# Side-chain swaps in a minibinder against 8-oxo-dGTP diphosphatase

This site on bacterial 8-oxo-dGTP diphosphatase poses a mixed chemical problem. A loop and a neighbouring helix present nonpolar methionine and leucine side chains among histidines, glutamates and exposed backbone. A binder has to cover the nonpolar surface while leaving the polar groups with partners, whether its own or water.

Target sequence: MQEKENGKTPKYTEVVAALIVKDGRYLICRRPYGKARGGLWEFVGGKVEKGETKQQALKRECMEELAAQIDVGEEFCSVTHVYPDLTVHLTVFYATLLQQPHMLEHMDMKWILRSQTDDFVFCPADKVILEKIKEEKW

Starting 72-residue binder: NNDDEPLNAEERAELAAAIIEMLEEARARGKLGDSQVEQRRSFAEIVRRDGSQDLVRLAHKLARQLERLAAQ

Predicted starting complex, target first:
């Protein structure tokens, strides 16, 4: 078996997401039908682009998806997923909305209690994040 | 480019009106649900009142997305 990766790095993607908490609830958004994993719930975020910090990418993604400025807080958790030809490193930050969000890209948006987490079907990559959220005390 | 140019109040009102018209057409054709339309309509109303560069850029992007949706 020949190892093809010895001279090349597999694709590596930095992804950020926002855990936006307000009044004991957190914000979730539903992926539109017609996209990969359409209809599943997720956190607002996206890929870090060349030349951006993770915090800058998260601010850009929240503006693009919610039309809202945010303050980026502490890292909540991170997860690395390794696929055959892609490694994804997801970093989740606490974030605070500085203005009312407006859903520009998703098909639904909800503020939910931690106790309601299991009422929603999330993208599989979010599983670790959801388990950690259930343990929080806000 | 045009997304980055400031728009005066009349131009913003025209863009917002075009977006709202496309949103209602998309709803009528079953391409967008009520929540999507109401959330994006709310955004278009803010653009009408606020000429910030970020909001105008997002409004142009939304308009292009709606045009593509209408073409499907």
């Amino acid at each position: 078996m020949q190892e093809k990766e010895n001279g090349k790095t597999p694709k590596y993607t930095e992804v950020v997401a926002a855990l936006i908490v307000k009044d004991g609830r957190y914000l979730i958004c539903r992926r539109p039908y017609g996209k990969a994993r359409g209809g599943l719930w997720e956190f607002v975020g996206g890929k870090v682009e060349k030349g951006e910090t993770k915090q800058q990418a998260l601010k850009r993604e929240c503006m693009e998806e919610l039309a809202a400025q945010i303050d980026v807080g502490e890292e909540f958790c991170s997860v690395t997923h390794v696929y055959p030809d892609l490694t994804v490193h997801l970093t989740v930050f606490y974030a605070t909305l500085l203005q009312q969000p407006h859903m520009l890209e998703h098909m639904d948006m909800k503020w939910i209690l931690r106790s309601q987490t299991d009422d929603f079907v999330f993208c599989p990559a979010d599983k670790v994040i959801l388990e950690k959220i259930k343990e929080e005390k806000w | 480019n045009n997304d980055d140019e400031p728009l005066n109040a009349e131009e913003r009102a025209e863009l917002a009106a075009a977006i709202i018209e496309m949103l209602e057409e998309a709803r009528a054709r079953g391409k967008l649900g009520d929540s999507q339309v109401e959330q994006r309509r709310s955004f278009a109303e803010i653009v009408r009142r606020d000429g910030s560069q970020d909001l105008v850029r997002l409004a142009h992007k939304l308009a292009r997305q709606l045009e593509r949706l209408a073409a499907q």

All structures and outcomes here are computed rather than measured, and real binding may differ.

On helix 2 of the starting binder, Gln36 lies against target Met103 and Met107, while Gln39 and Arg40 hydrogen-bond to the loop backbone. Binder Ser42 and Ile46 meet target His102, and Phe43 covers target Ala67, His102 and Leu104. On binder helix 3, Asp54 rests on target Met63, Leu58 spans the target's helix and loop, and Lys61 forms a salt bridge with target Glu105.

## The target-facing sides of helices 2 and 3

In this model, Q39M+D54P appears to leave the binder far worse at binding the target. Binder Gln39 originally packs against target Met103 and bonds to its backbone, and Asp54 contacts target Met63, but the mutant cannot be placed reliably. Methionine lacks glutamine's hydrogen-bonding amide, and proline may disturb helix 3, so either swap could be responsible.

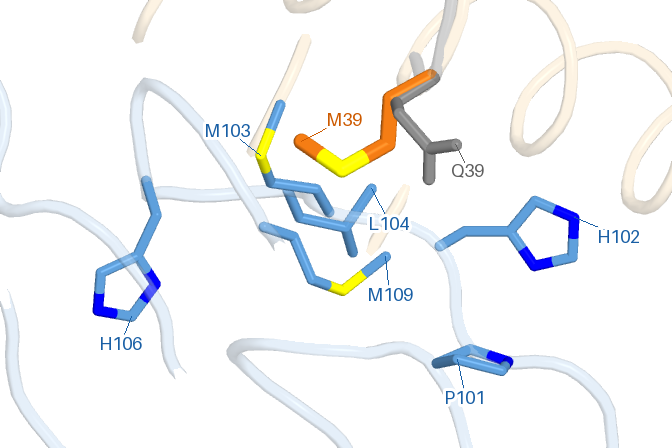
Q39M overlaid on the earlier design's pose, with the old side chain gray, the new one orange and target residues, including His102, Met103 and Leu104, blue. Dashes in these pictures mark polar contacts in a single prediction; the text goes by what most predictions agree on, which may be fewer bonds.

The sequence containing S42G is predicted to bind more tightly, and becomes the running best. Binder Ser42 hydrogen-bonds to target His102, whereas glycine only grazes it. Losing a bond does not explain a gain, though removing the side chain may let helix 2 settle more comfortably against the loop.

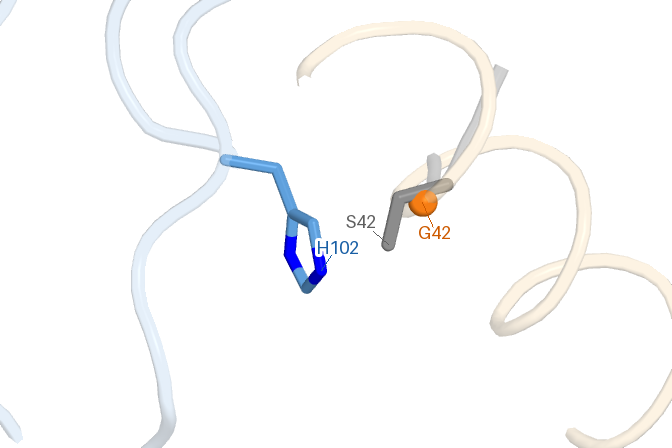
S42G beside target His102.

The F43L mutant is expected to bind far less avidly than the running best. Binder Phe43 lies across target Ala67, His102 and Leu104, and with leucine no dependable complex emerges. Leucine is also nonpolar, which suggests that this patch needs the breadth and flatness of the ring.

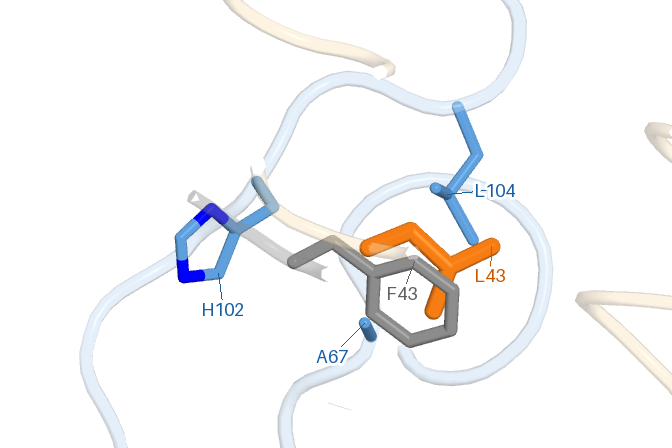
F43L with target Ala67, His102 and Leu104.

Against the running best, Q65M gives far weaker predicted binding. Binder Gln65, on helix 3, only brushes target Leu104, yet the methionine mutant has no well-defined binding position. So marginal a contact does not account for so large a loss.

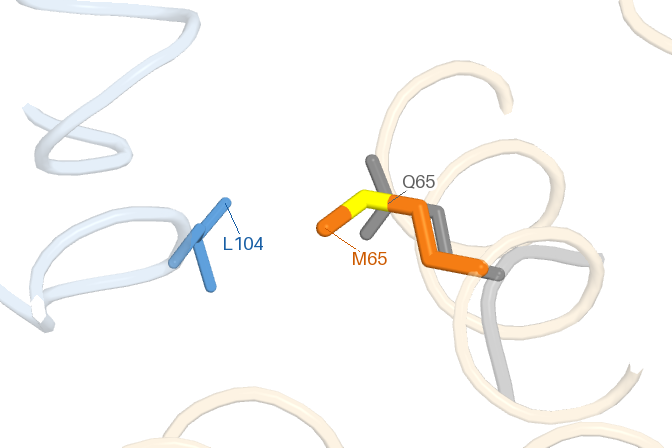
Q65M near target Leu104.

## Position 39 and the surface of helix 1

Q39S appears to make the modelled binder better at binding the target, and is carried forward with S42G. Like glutamine, binder Ser39 packs against target Met103 and hydrogen-bonds to its backbone. A shorter, less flexible side chain plausibly makes these contacts with less crowding and gives up less freedom in doing so.

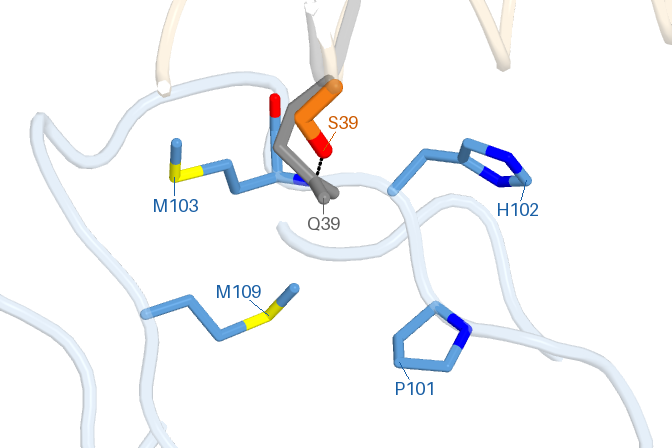
Q39S with target Pro101, His102, Met103 and Met109.

The sequence containing S39T is computed to bind far more loosely. Binder Thr39 keeps both the packing and the backbone hydrogen bond with target Met103, so the contacts alone do not explain the drop. Threonine adds a methyl branch close to the main chain, which may fit poorly where the helix meets the loop.

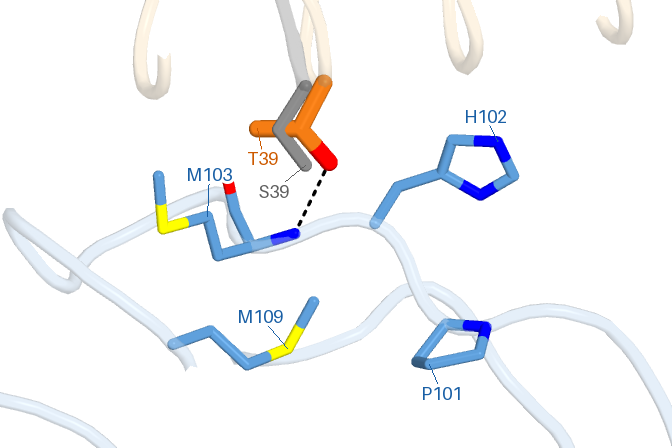
S39T with target Pro101, His102, Met103 and Met109.

The E10A mutant is expected to bind about as well as the running best, and is not kept. Neither glutamate nor alanine at this position on binder helix 1 makes lasting contact with the target, consistent with the charge mattering little.

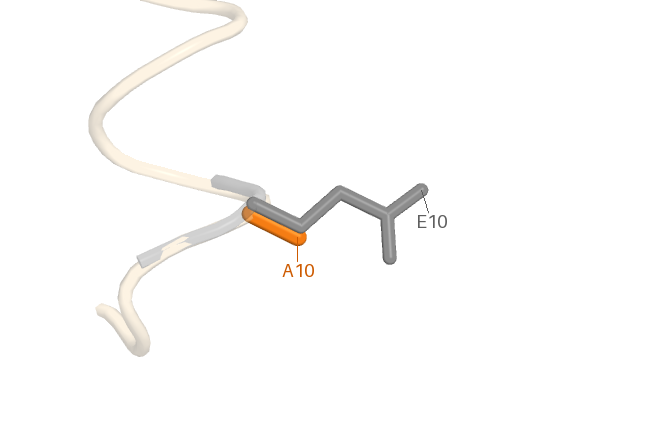
E10A, with no target residue near enough to draw.

## Helix 2 along the loop, and outlying positions

Compared with the running best, Q36W+F43Y is predicted to bind far more weakly. Beforehand, binder Gln36 lies against target Met103 and Met107, and Phe43 covers the patch around target Leu104. Afterwards, the binder's placement is uncertain. Both swaps add bulk at the interface and could crowd it, but their effects cannot be separated here.

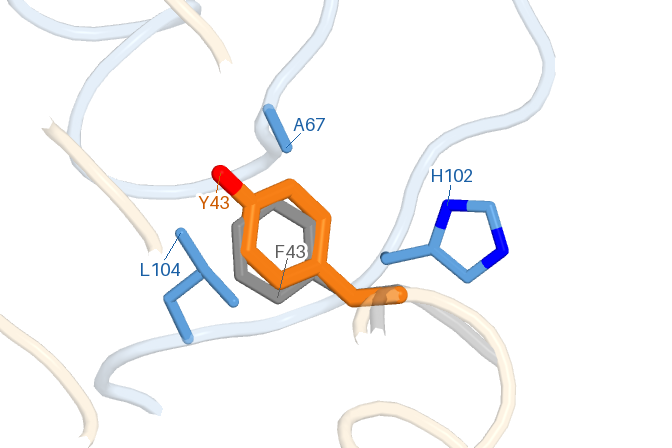
F43Y from the double mutant, overlaid on the earlier design's pose with target Ala67, His102 and Leu104.

In this model, I46L+E67R appears to improve binding, and both swaps join the running best. Binder Ile46 by now only skims target His102, as does the leucine that replaces it. Position 67 on binder helix 3 has no persistent target contact with either side chain, and binder Gln36 loses its packing against target Met103. These contacts do not explain the gain. Leucine's greater preference for helices or the charge reversal might help, but neither swap can be credited alone.

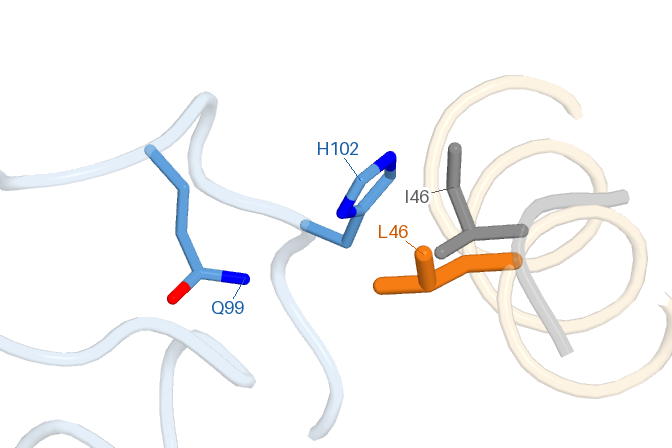
I46L with target Gln99 and His102.

The sequence containing S39I is predicted to bind far more loosely. Binder Ser39 packs against target Met103 and bonds to its backbone, whereas the mutant finds no convincing fit. Isoleucine is branched like threonine and has no hydroxyl, supporting the inference that this position suits a small polar residue.

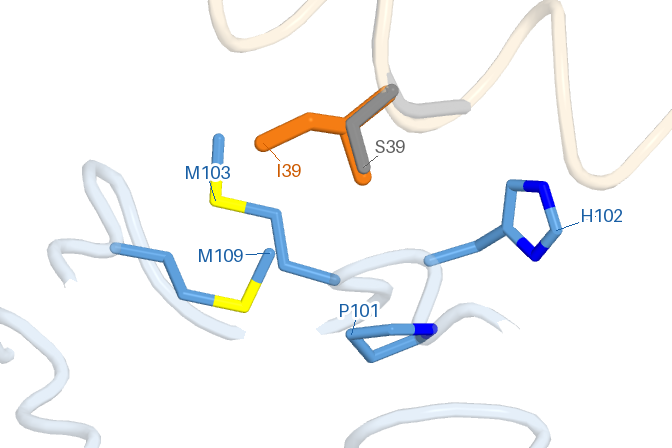
S39I overlaid on the earlier design's pose, with target Pro101, His102, Met103 and Met109.

The E10A+A26Q mutant is expected to bind much as the running best does, and is not carried forward. Both positions lie on binder helix 1, and neither engages the target consistently before or after the swaps.

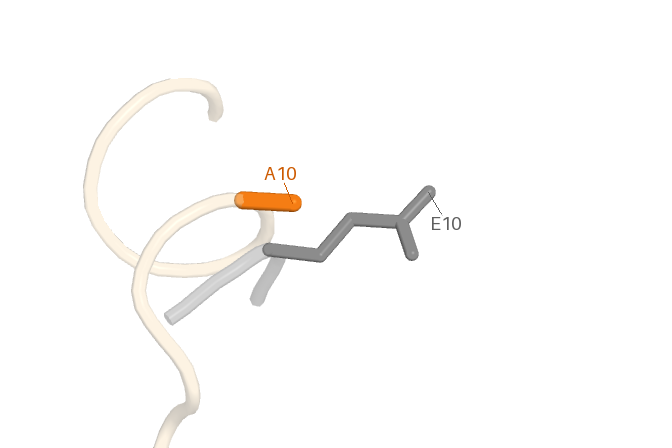
E10A from the double mutant, with no target residue in drawing range.

Set against the running best, S39Q+L46E shows far weaker computed binding. Binder Gln39 retains serine's contacts with target Met103, and Glu46, like leucine, hardly reaches target His102. Binder Gln36 even regains its packing against target Met103, and a backbone hydrogen bond appears between binder Phe43 and target His102. Added contacts thus need not mean a better design. Undoing the favorable Q39S swap probably costs something, and a carboxylate at the interface edge may also, but their shares are unknown.

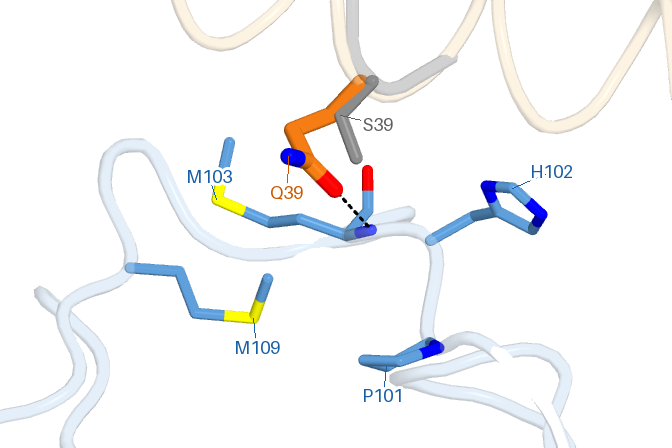
S39Q with target Pro101, His102, Met103 and Met109.

F43Y alone appears to leave the modelled binder far worse at binding the target. Binder Tyr43 covers target Ala67, His102 and Leu104 just as phenylalanine does, so no lost contact explains the result. The added hydroxyl may crowd the patch or shed water without finding a new partner. Together with F43L, this suggests a need for a ring without a polar tip.

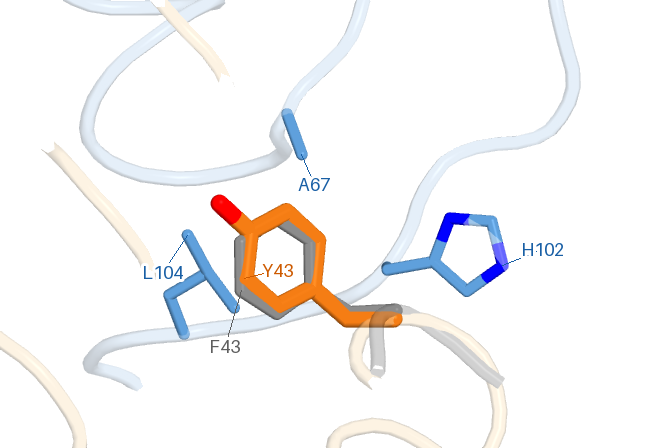
F43Y with target Ala67, His102 and Leu104.

## Helix 1 and the interface rim on helix 3

The sequence containing E10A, now on the updated running best, is predicted to bind with essentially unchanged tightness. Binder position 10 still has no stable target contact. Binder Gln36 recovers its packing against target Met103 without evident benefit, and the swap is not kept.

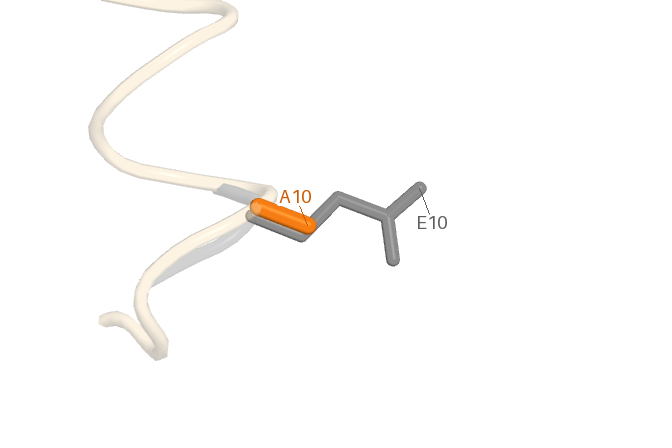
E10A, with no target residue close enough to show.

The A26Q mutant is expected to bind about as avidly as the running best, which stays in place. Neither side chain at this binder position holds a contact with the target, in keeping with the neutral result for E10A+A26Q.

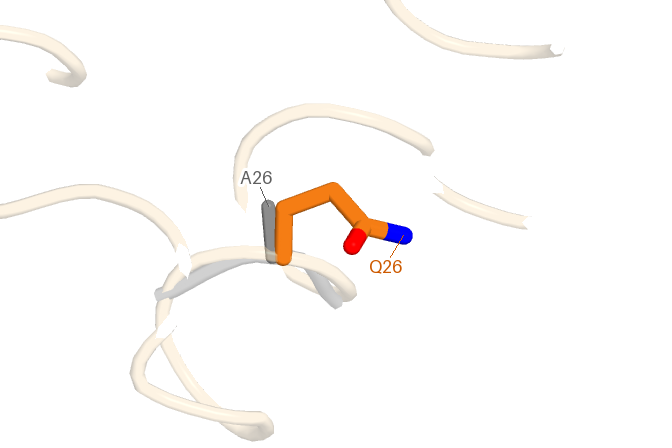
A26Q, with no target residue near enough to draw.

The Q65E mutant and the running best are predicted to bind about equally, and the swap is not adopted. Binder Glu65 brushes target Leu104 as lightly as glutamine does. The contrast with Q65M may reflect a preference for a polar side chain at this rim, although the two swaps are made in different backgrounds.

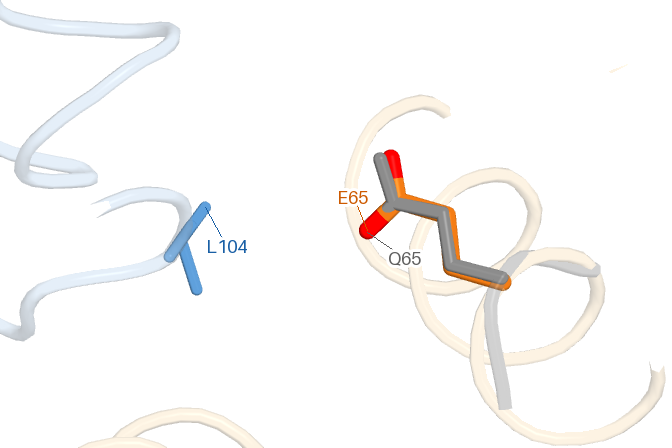
Q65E near target Leu104.

## The interface as a whole

The best design carries Q39S+S42G+I46L+E67R. It is predicted to bind far better than the start, and its interface is modelled with confidence.

Final sequence: NNDDEPLNAEERAELAAAIIEMLEEARARGKLGDSQVESRRGFAELVRRDGSQDLVRLAHKLARQLRRLAAQ

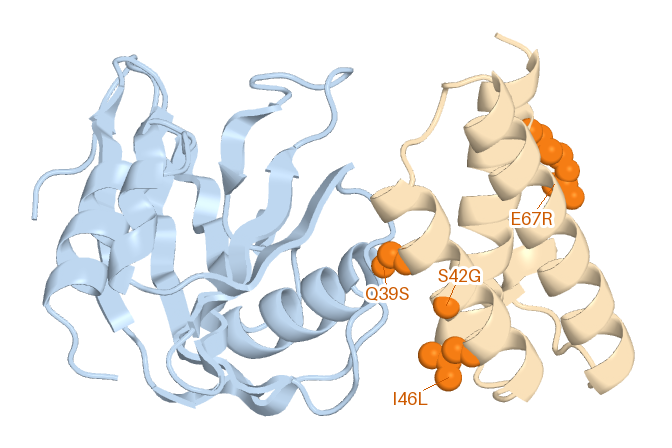
The final complex, with the target pale blue, the binder pale orange and side chains that differ from the start as orange spheres.

The predictions favor a nonpolar center, with binder Phe43 against target Ala67, His102 and Leu104, and binder Leu58 against target Met63, Glu64, Ala67 and Leu104. Polar residues surround it. Binder Ser39 bonds to the backbone of target Met103, and binder Arg40 to that of target Met103, Leu104 and His106. Binder Lys61 pairs with target Glu105, and binder Gln36 rests on target Met107. Arg40, Leu58 and Lys61 are never swapped, so their importance is inferred from contacts alone.

Among the binder side chains tried, the predictions favor small, polar serine at 39, glycine at 42, phenylalanine's plain ring at 43, a polar residue at 65, and Leu46 together with Arg67. They disfavor longer or branched side chains at 39, leucine or tyrosine at 43, and methionine at 65, while the swaps on helix 1 make little difference.